# Substitutions in a minibinder designed against a gammaproteobacterial ankyrin

The target was an ankyrin from Gammaproteobacteria, possibly a single domain of a larger protein. The binding site was a largely hydrophobic surface of helices and loops, interspersed with a few charged side chains.

Target sequence: MSIKNLPADYLLAAQQGDIDKVKTCLALGVDINTCDRQGKTAITLASLYQQYACVQALIDAGADINKQDHTCLNPFLISCLNDDLTLLRIILPAKPDLNCVTRFWRCRPDACL

Starting binder sequence (84 residues): SSLEKEAERIAELLKSKSDGSESAIQVKARKILIGIIKALAIFKLSKEQKRFLKRAAKRAIEYNKDKEMQKKLYKLVDDLVENN

This is the structural model for those sequences.
């Protein structure tokens, strides 16, 4: 396990639903809200790839569910656009900041860079 | 409840409406509106969350070309916020 590749390993683990590796990366100090070149955080990647248990684990660990990627998507918006009720059931109890819907009409660069 | 059943019926009508005439923003608005209706019908939300979802839904409804559906949607959203 390499600290130099920690953010990339963390994001890939989230995309793959590898919860043990996600937790290990977090314990090693990765920024939970780090993002890839498209602005996608771990929780957004987990949401897109329907890794529901990983989404819940990231919520429990304090991930920012509101951060919007470069296409202005976050987990709540993904649930609506993909008609993903399973994701919606997971995200809503975490009390998302629903102002993301207003921002969706006007995409703003909110990069993790 | 009868309100939750009406919400499901209208969400299904919105999903079946897709054709080649909608702009990209109209498609996005319709999908967001379906998600909002489901959220309001399924979960116990705070007053603040309901107020915000009501505002977001009403903006999304404005992109719907069907004026008769708009009227039904406004009434449904108001009812869901007040009674669910």
């Amino acid at each position: 396990m390499s600290i130099k590749n920690l953010p990339a390993d963390y994001l890939l683990a989230a995309q793959q639903g590898d919860i043990d590796k996600v937790k290990t990366c977090l314990a090693l100090g990765v920024d939970i809200n780090t993002c890839d070149r498209q602005g996608k955080t771990a929780i957004t990647l987990a949401s897109l790839y329907q890794q529901y248990a990983c989404v819940q684990a990231l919520i429990d660990a304090g991930a920012d569910i509101n951060k919007q990627d470069h296409t202005c998507l976050n987990p709540f918006l993904i649930s609506c656009l993909n008609d993903d009720l399973t994701l919606l059931r997971i995200i809503l109890p975490a009390k998302p900041d629903l102002n993301c819907v207003t921002r969706f009409w006007r995409c703003r660069p909110d990069a993790c860079l | 409840s009868s309100l939750e059943k009406e919400a499901e019926r209208i969400a299904e009508l919105l999903k079946s409406k897709s054709d080649g005439s909608e702009s990209a923003i109209q498609v996005k608005a319709r999908k967001i509106l379906i998600g909002i209706i489901k959220a309001l019908a399924i979960f116990k939300l705070s007053k603040e969350q309901k107020r915000f979802l009501k505002r977001a839904a009403k903006r999304a409804i404005e992109y719907n070309k069907d004026k008769e559906m708009q009227k039904k949607l406004y009434k449904l959203v108001d009812d869901l916020v007040e009674n669910n």

All structures and binding outcomes described here were computed, and none was measured.

The starting binder met the target mainly through its second and third helices and the loop between them. Each variant was built on, and compared with, the best design available at that point, termed the parent sequence. Substitutions were always in the binder and were carried forward only where stated.

## Ile32Met

Ile32, in helix 2, lay against target Cys80, Leu81 and Phe104. The interaction made by the Ile32Met variant was predicted to lose strength against the parent sequence. Methionine kept Cys80 and reached target Phe76, Leu77, Val101 and Trp105, but left Leu81 and Phe104, while binder Ile25 lost Trp105. The branched isoleucine probably fitted better than the flexible methionine, despite the latter's wider reach.

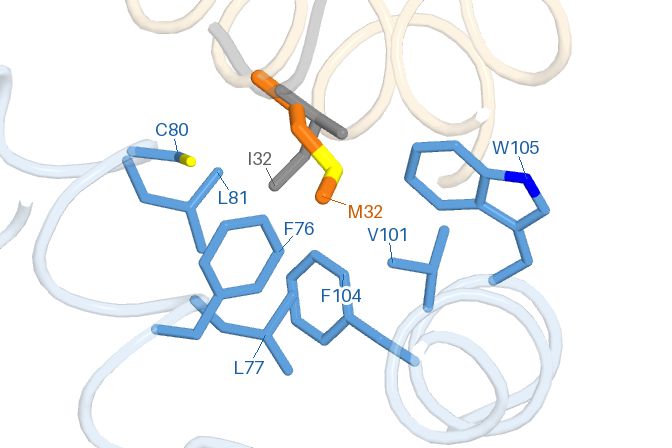
Ile32Met, with the old side chain in gray, the new one in orange and target residues, including Cys80, Leu81, Phe104 and Trp105, in blue. These views use one predicted model apiece and draw its polar contacts as dashes; only those that persist from model to model count as bonds in the text.

## Lys58Tyr/Arg59His

In helix 3, Lys58 had no stable target contact, and Arg59 only grazed target Thr102 and Trp105. With Lys58Tyr/Arg59His, the binder was expected to bind far better, and this variant became the parent sequence. His59 settled against target Leu98 and Thr102, and binder Glu48 gained a salt bridge to target Lys95. Tyr58 did not engage the target, so closer packing at position 59 was a plausible explanation, but the two effects were not separated.

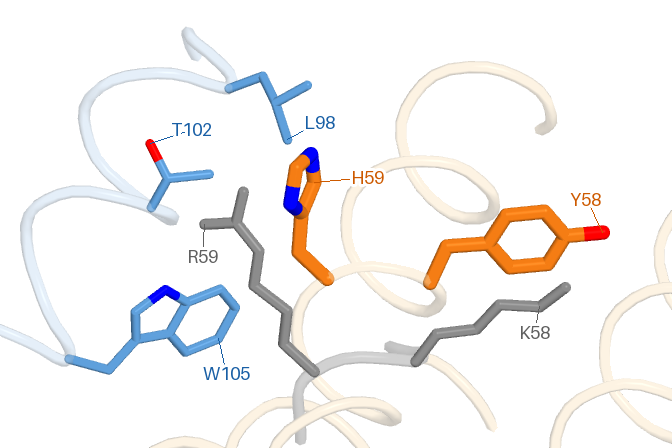
Lys58Tyr/Arg59His with target Leu98, Thr102 and Trp105.

## Ile32Thr/Ala39His

In helix 2, Ile32 contacted target Leu77, Cys80, Leu81, Phe104 and Trp105, and Ala39 touched target Leu88. Predicted binding after Ile32Thr/Ala39His was worse than that of the parent sequence. Thr32 retained only Trp105, to which it hydrogen-bonded, while His39 spanned target Asp83, Leu85 and Leu88. The new contacts may not have repaid the hydrophobic packing lost at position 32, although histidine could also have carried a cost.

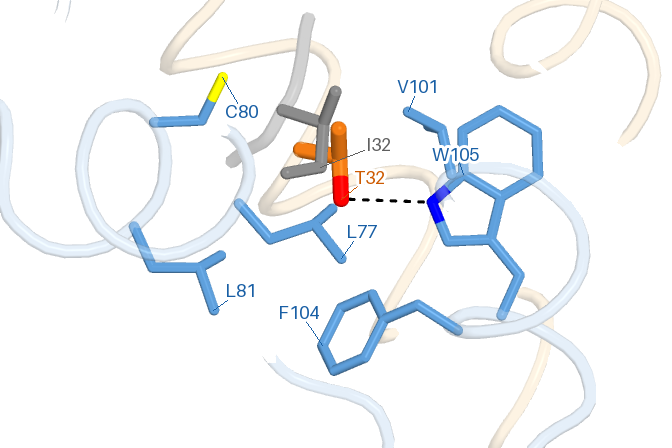
Ile32Thr with target Leu77, Cys80, Leu81, Phe104 and Trp105.

## Phe43Lys/Tyr63Leu

Phe43, in the loop after helix 2, rested on target Leu85, Leu88, Arg89 and Leu92, and Tyr63, in helix 3, on target Trp105. Modelling suggested that Phe43Lys/Tyr63Leu hindered recognition of the target. Leu63 still touched Trp105, whereas Lys43 made no lasting contact. A positive side chain was probably ill suited to a patch of leucines and arginine, though a contribution from Tyr63Leu could not be excluded.

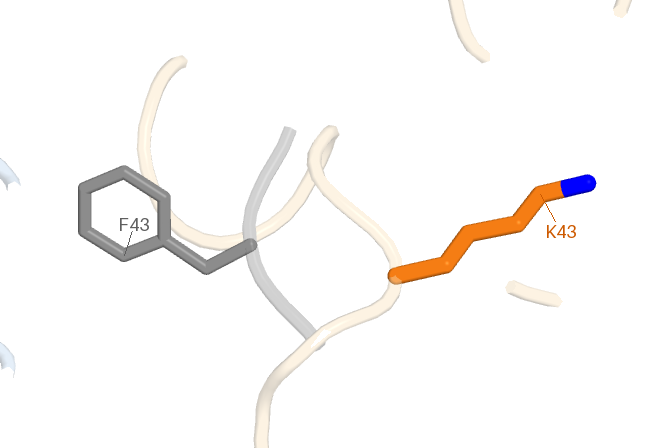
Phe43Lys, with the previous binder superimposed on the new pose and no target residue near enough to be drawn.

## His59Gln

His59, in helix 3, lay against target Leu98 and Thr102. The computed interaction of the His59Gln variant gained strength over the parent sequence, and the substitution was carried forward alongside Tyr58. Gln59 packed against target Thr102 and Trp105 and hydrogen-bonded to both side chains and to the Thr102 backbone. Its amide, which can both donate and accept hydrogen bonds, appeared well matched to these polar groups on an otherwise hydrophobic surface.

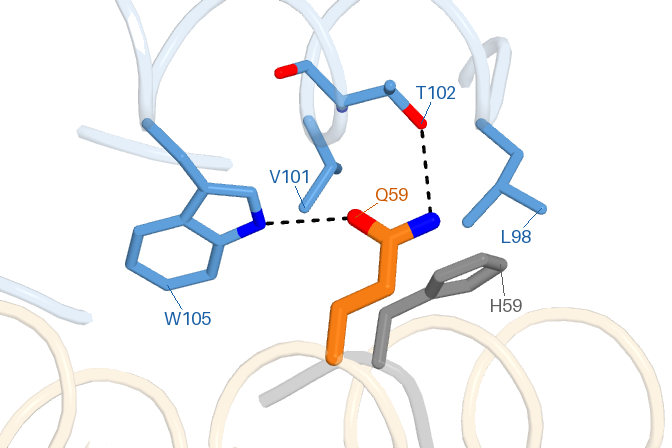
His59Gln with target Leu98, Val101, Thr102 and Trp105.

## Lys28Leu/Phe52Ile

Lys28, in helix 2, touched target Leu81 and Phe104, while Phe52, in helix 3, sat among target Phe76, Leu92, Pro96, Leu98 and Val101. With Lys28Leu/Phe52Ile, the binder was predicted to bind less well. Leu28 preserved the contacts of lysine, but Ile52 reached only target Leu98 and Asn99, and the binder shifted on the target. Loss of the aromatic ring was the likelier cause, although it was not isolated here.

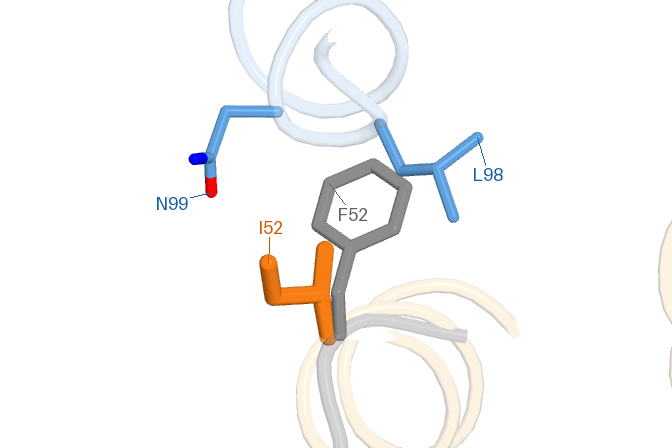
Phe52Ile with target Leu98 and Asn99, the previous binder being superimposed on the new pose.

## Gln49Leu

Gln49, in helix 3, made only marginal contact with target Leu92 and Pro93. Modelled binding after Gln49Leu was worse than that of the parent sequence. Leu49 met target Leu98, and hydrophobic contacts formed elsewhere, but binder Glu48 lost its salt bridge to target Lys95 and binder Ala39 left target Leu88. These losses may have outweighed the added packing.

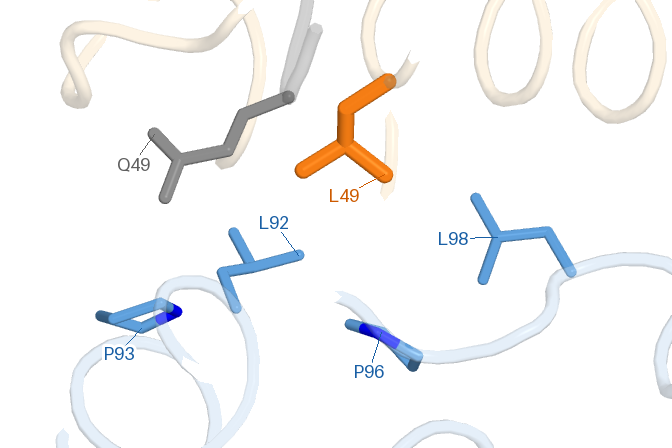
Gln49Leu with target Leu92, Pro93, Pro96 and Leu98.

## Ala29Pro

Ala29, in helix 2, rested against target Trp105. The calculations suggested that Ala29Pro impaired recognition of the target. Proline kept this contact, but binder Ile25, one turn earlier, lost its own contact with Trp105. Proline lacks the backbone hydrogen needed to bond to the preceding turn and may therefore have distorted the helix.

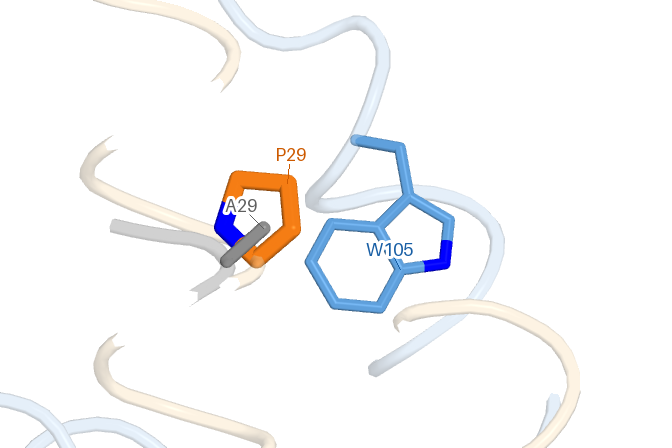
Ala29Pro with target Trp105.

## Gly35Asp

Gly35, in helix 2, only brushed target Leu88. The interaction made by the Gly35Asp variant was predicted to keep roughly the strength of the parent sequence, which was retained. Asp35 contacted target Cys80 but brought its negative charge near target Asp83, and binder Ala39 lost Leu88. The added packing may have been offset by repulsion and the lost contact.

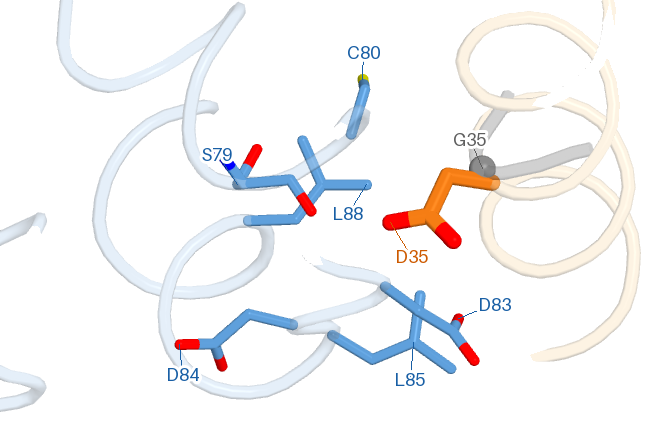
Gly35Asp with target residues including Cys80, Asp83 and Leu88.

## Phe52Lys

Phe52 occupied the hydrophobic patch formed by target Phe76, Leu92, Pro96, Leu98 and Val101. With Phe52Lys, the binder was expected to bind the target more weakly. Lys52 kept only Leu98, and binder Ile32 lost target Cys80. This single substitution showed that position 52 mattered in itself, probably because a flexible, charged chain could not cover the patch as the ring had.

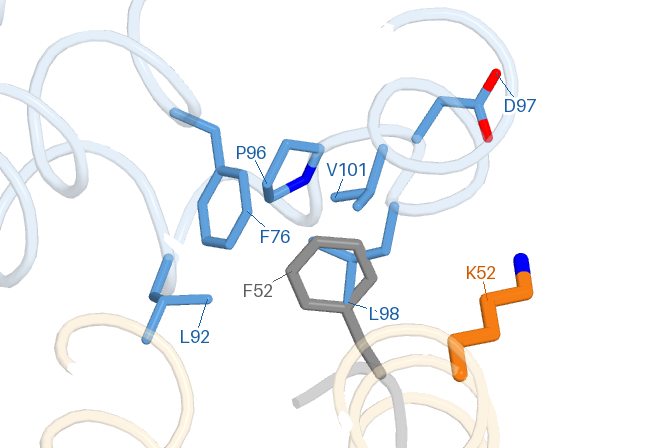
Phe52Lys with target Phe76, Leu92, Pro96, Leu98 and Val101.

## Ile36Val/Gln59Asp

Ile36, in helix 2, grazed target Phe76, and Gln59 hydrogen-bonded to target Thr102 and Trp105. Computed binding after Ile36Val/Gln59Asp was poorer than that of the parent sequence. Val36 remained marginal to the interface, while Asp59 kept its packing and hydrogen bond with Trp105 but lost Thr102. Aspartate, shorter and without a side-chain donor, probably could not reproduce the glutamine network, although Ile36Val may also have contributed.

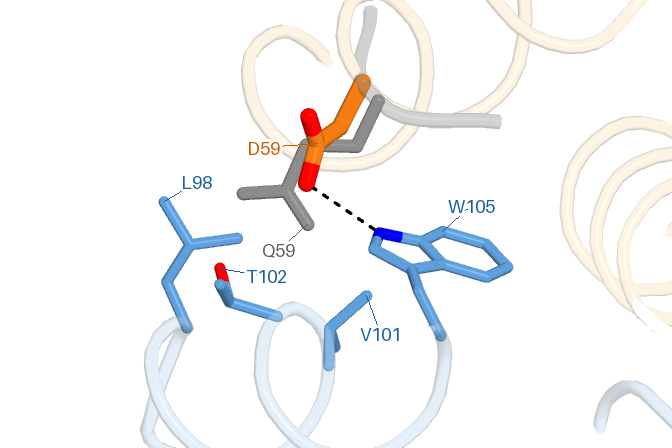
Gln59Asp with target Leu98, Val101, Thr102 and Trp105.

## Ala29Gly/Arg55Gln

Ala29 touched target Trp105, and Arg55, in helix 3, lay against target Leu98. Modelling suggested that Ala29Gly/Arg55Gln had little effect on recognition, and neither substitution was kept. Gly29 scarcely reached Trp105, whereas Gln55 maintained the Leu98 contact. Unless opposing effects cancelled, neither the alanine methyl group nor the arginine charge seemed to contribute much.

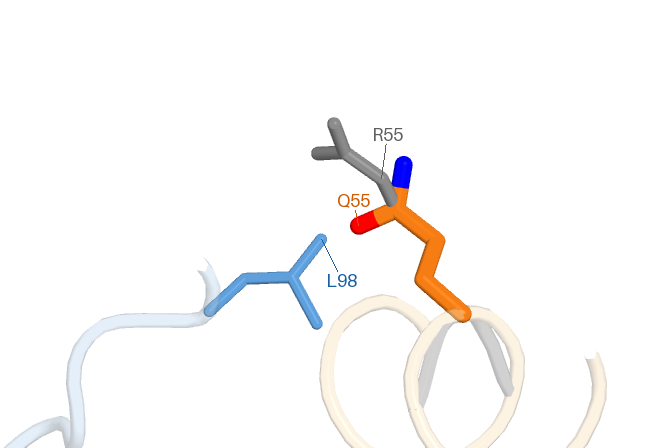
Arg55Gln with target Leu98.

## Ala56Val

Ala56, in helix 3, lay just within reach of target Leu98 and Val101. The modelled interaction of the Ala56Val variant was about as strong as that of the parent sequence, which stayed unchanged. Val56 packed against target Phe76 and Val101, but binder Phe52 lost Val101 and binder Ala39 lost target Leu88. The extra bulk appeared to redistribute packing without improving it.

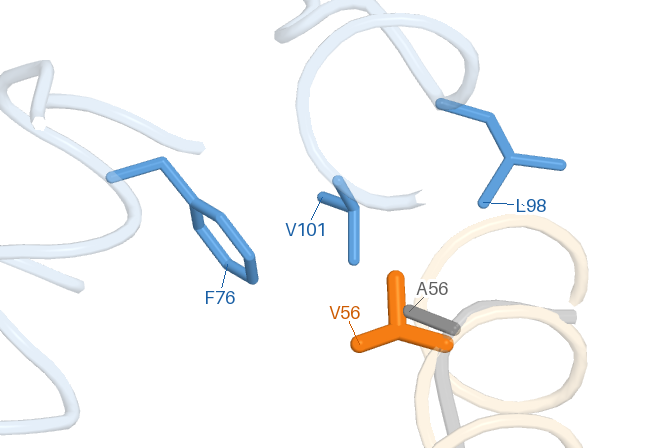
Ala56Val with target Phe76, Leu98 and Val101.

## Lys28Ala

Lys28, in helix 2, contacted target Leu81 and Phe104. With Lys28Ala, the binder was predicted to bind about equally well, and the substitution was not adopted. Ala28 kept only Phe104, while binder Ser23 and the backbone of binder Ala24 formed hydrogen bonds to target Asp110. Either the long side chain added little or these new contacts may have compensated for its removal.

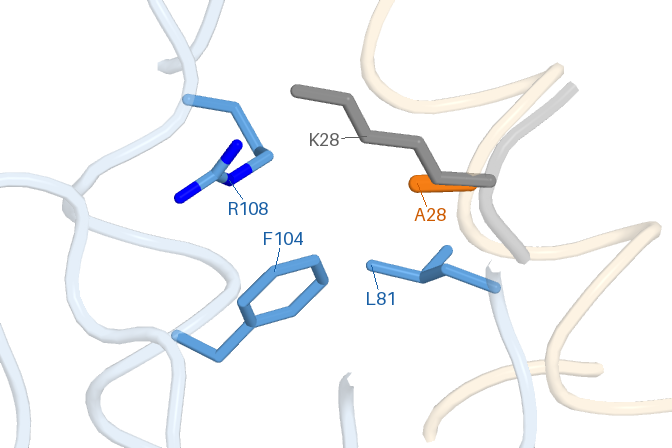
Lys28Ala with target Leu81, Phe104 and Arg108.

## Glu48Asp/Phe52Tyr

In helix 3, Glu48 lay against target Lys95 in a salt bridge, and Phe52 covered the patch around target Phe76, Leu92 and Leu98. Predicted binding after Glu48Asp/Phe52Tyr was worse than that of the parent sequence. Asp48 had no persistent contact, and Tyr52 retained only Leu98. Aspartate may have been too short for the salt bridge, and the tyrosine hydroxyl may have been hard to bury. Either conservative substitution could have been responsible.

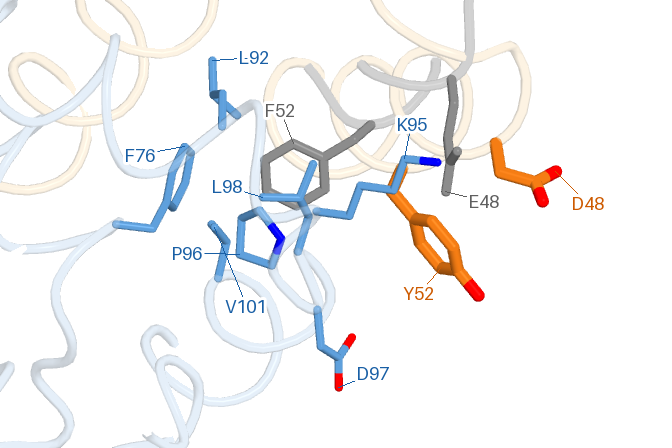
Glu48Asp/Phe52Tyr with target residues including Phe76, Leu92, Lys95 and Leu98.

## Gln59Met

Gln59 both packed against and hydrogen-bonded to target Thr102 and Trp105. The calculations suggested that Gln59Met hindered recognition of the target. Met59 touched target Leu98, Val101 and Trp105 but made no hydrogen bonds to them. Because the two side chains are similar in size, the result pointed to the polar amide as the source of glutamine's advantage.

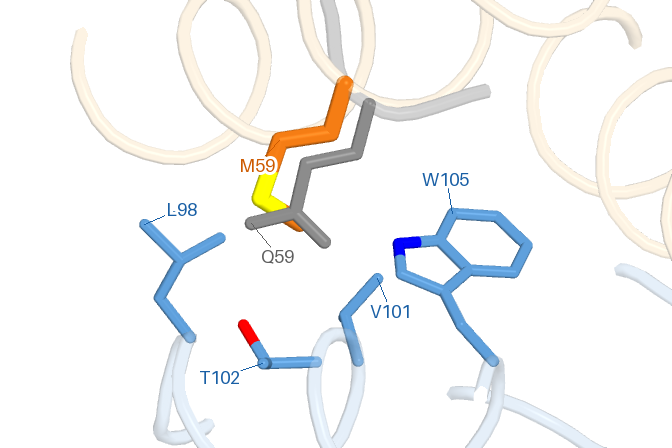
Gln59Met with target Leu98, Val101, Thr102 and Trp105.

## Lys38Phe/Phe43Glu

Lys38, in helix 2, formed a salt bridge with target Asp83 and touched target Leu85, while Phe43 covered target Leu85, Leu88, Arg89 and Leu92. The interaction made by the Lys38Phe/Phe43Glu variant was predicted to be far weaker than that of the parent sequence. Phe38 hardly reached Asp83 or Leu85, and Glu43 exchanged the packing of the ring for a salt bridge to Arg89. That new ion pair apparently could not offset the combined losses.

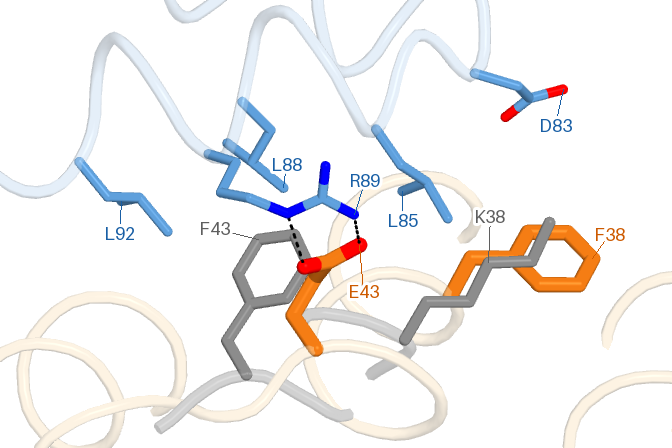
Lys38Phe/Phe43Glu with target Asp83, Leu85, Leu88, Arg89 and Leu92.

## Lys38Leu

Lys38 paired with target Asp83 and lay along target Leu85. With Lys38Leu, the binder was expected to bind far worse. Leu38 made only glancing contact with both, and binder Phe52 and Gln59 lost part of their packing. Lysine probably suited this position because it offered both a charged tip for the aspartate and a long aliphatic stem for the target leucine, a combination that neither leucine nor phenylalanine supplied.

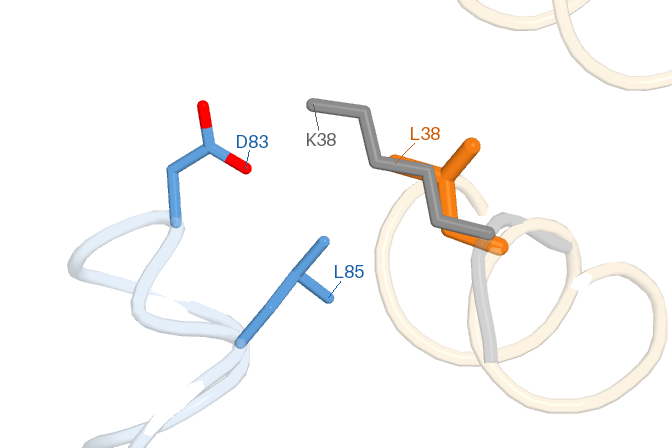
Lys38Leu with target Asp83 and Leu85.

## Lys28Ala/Leu76Lys

Lys28 touched target Leu81 and Phe104, whereas binder Leu76, in helix 4, had no stable target contact. Computed binding after Lys28Ala/Leu76Lys was on par with that of the parent sequence, which was retained. Ala28 again kept Phe104, and binder Ser23 again hydrogen-bonded to target Asp110. Lys76 did not engage the target, and the resemblance to Lys28Ala alone suggested that it had little influence.

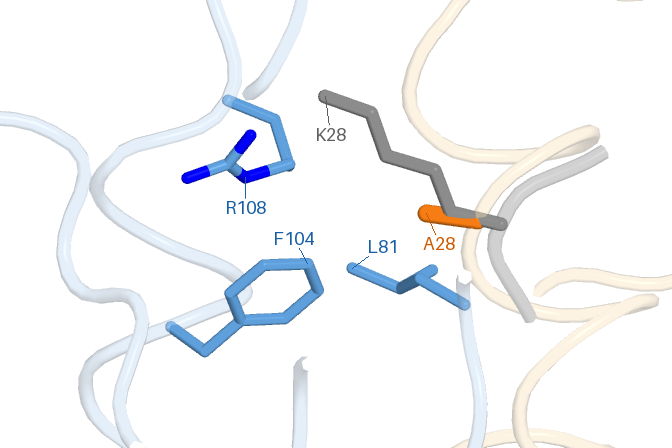
Lys28Ala with target Leu81, Phe104 and Arg108 drawn alongside.

## Final design and interface preferences

The best design overall carried Lys58Tyr/Arg59Gln relative to the starting binder. It was predicted to bind far better than that binder, and its interface was modelled with confidence.

Final binder sequence: SSLEKEAERIAELLKSKSDGSESAIQVKARKILIGIIKALAIFKLSKEQKRFLKRAAYQAIEYNKDKEMQKKLYKLVDDLVENN

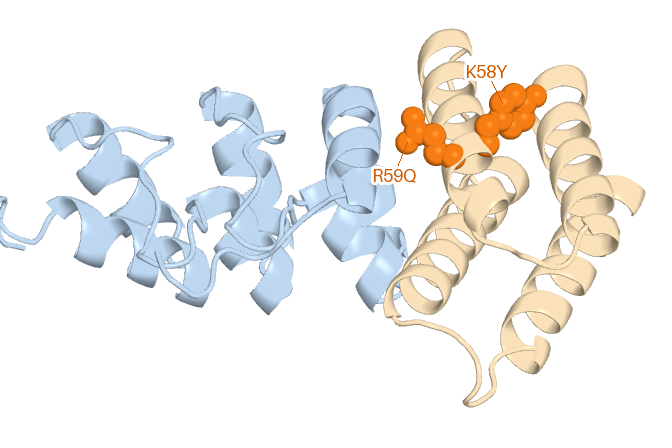
The whole final complex, with the target in pale blue, the binder in pale orange and the side chains changed by Lys58Tyr/Arg59Gln as orange spheres.

The predictions favored closely fitted hydrophobic side chains at three binder positions: Ile32 against target Cys80, Leu81, Phe104 and Trp105; Phe43 over target Leu85, Leu88 and Leu92; and Phe52 in the patch around target Phe76 and Leu98. They also favored specific polar partners, above all the long, positive binder Lys38 opposite target Asp83 and the amide of binder Gln59 beside target Thr102 and Trp105. Support for Phe43, for Tyr58 and for the salt bridge from binder Glu48 to target Lys95 was less direct, since none of these positions was changed alone.

The predictions disfavored replacing Lys38, Gln49 or Gln59 with the hydrophobic residues tried, placing a charge at binder position 43 or 52, and introducing proline at position 29. Even the conservative Ile32Met weakened modelled binding. Alanine at binder position 28, glycine at 29, aspartate at 35, glutamine at 55, valine at 56 and lysine at 76 appeared to be tolerated, but brought no predicted gain.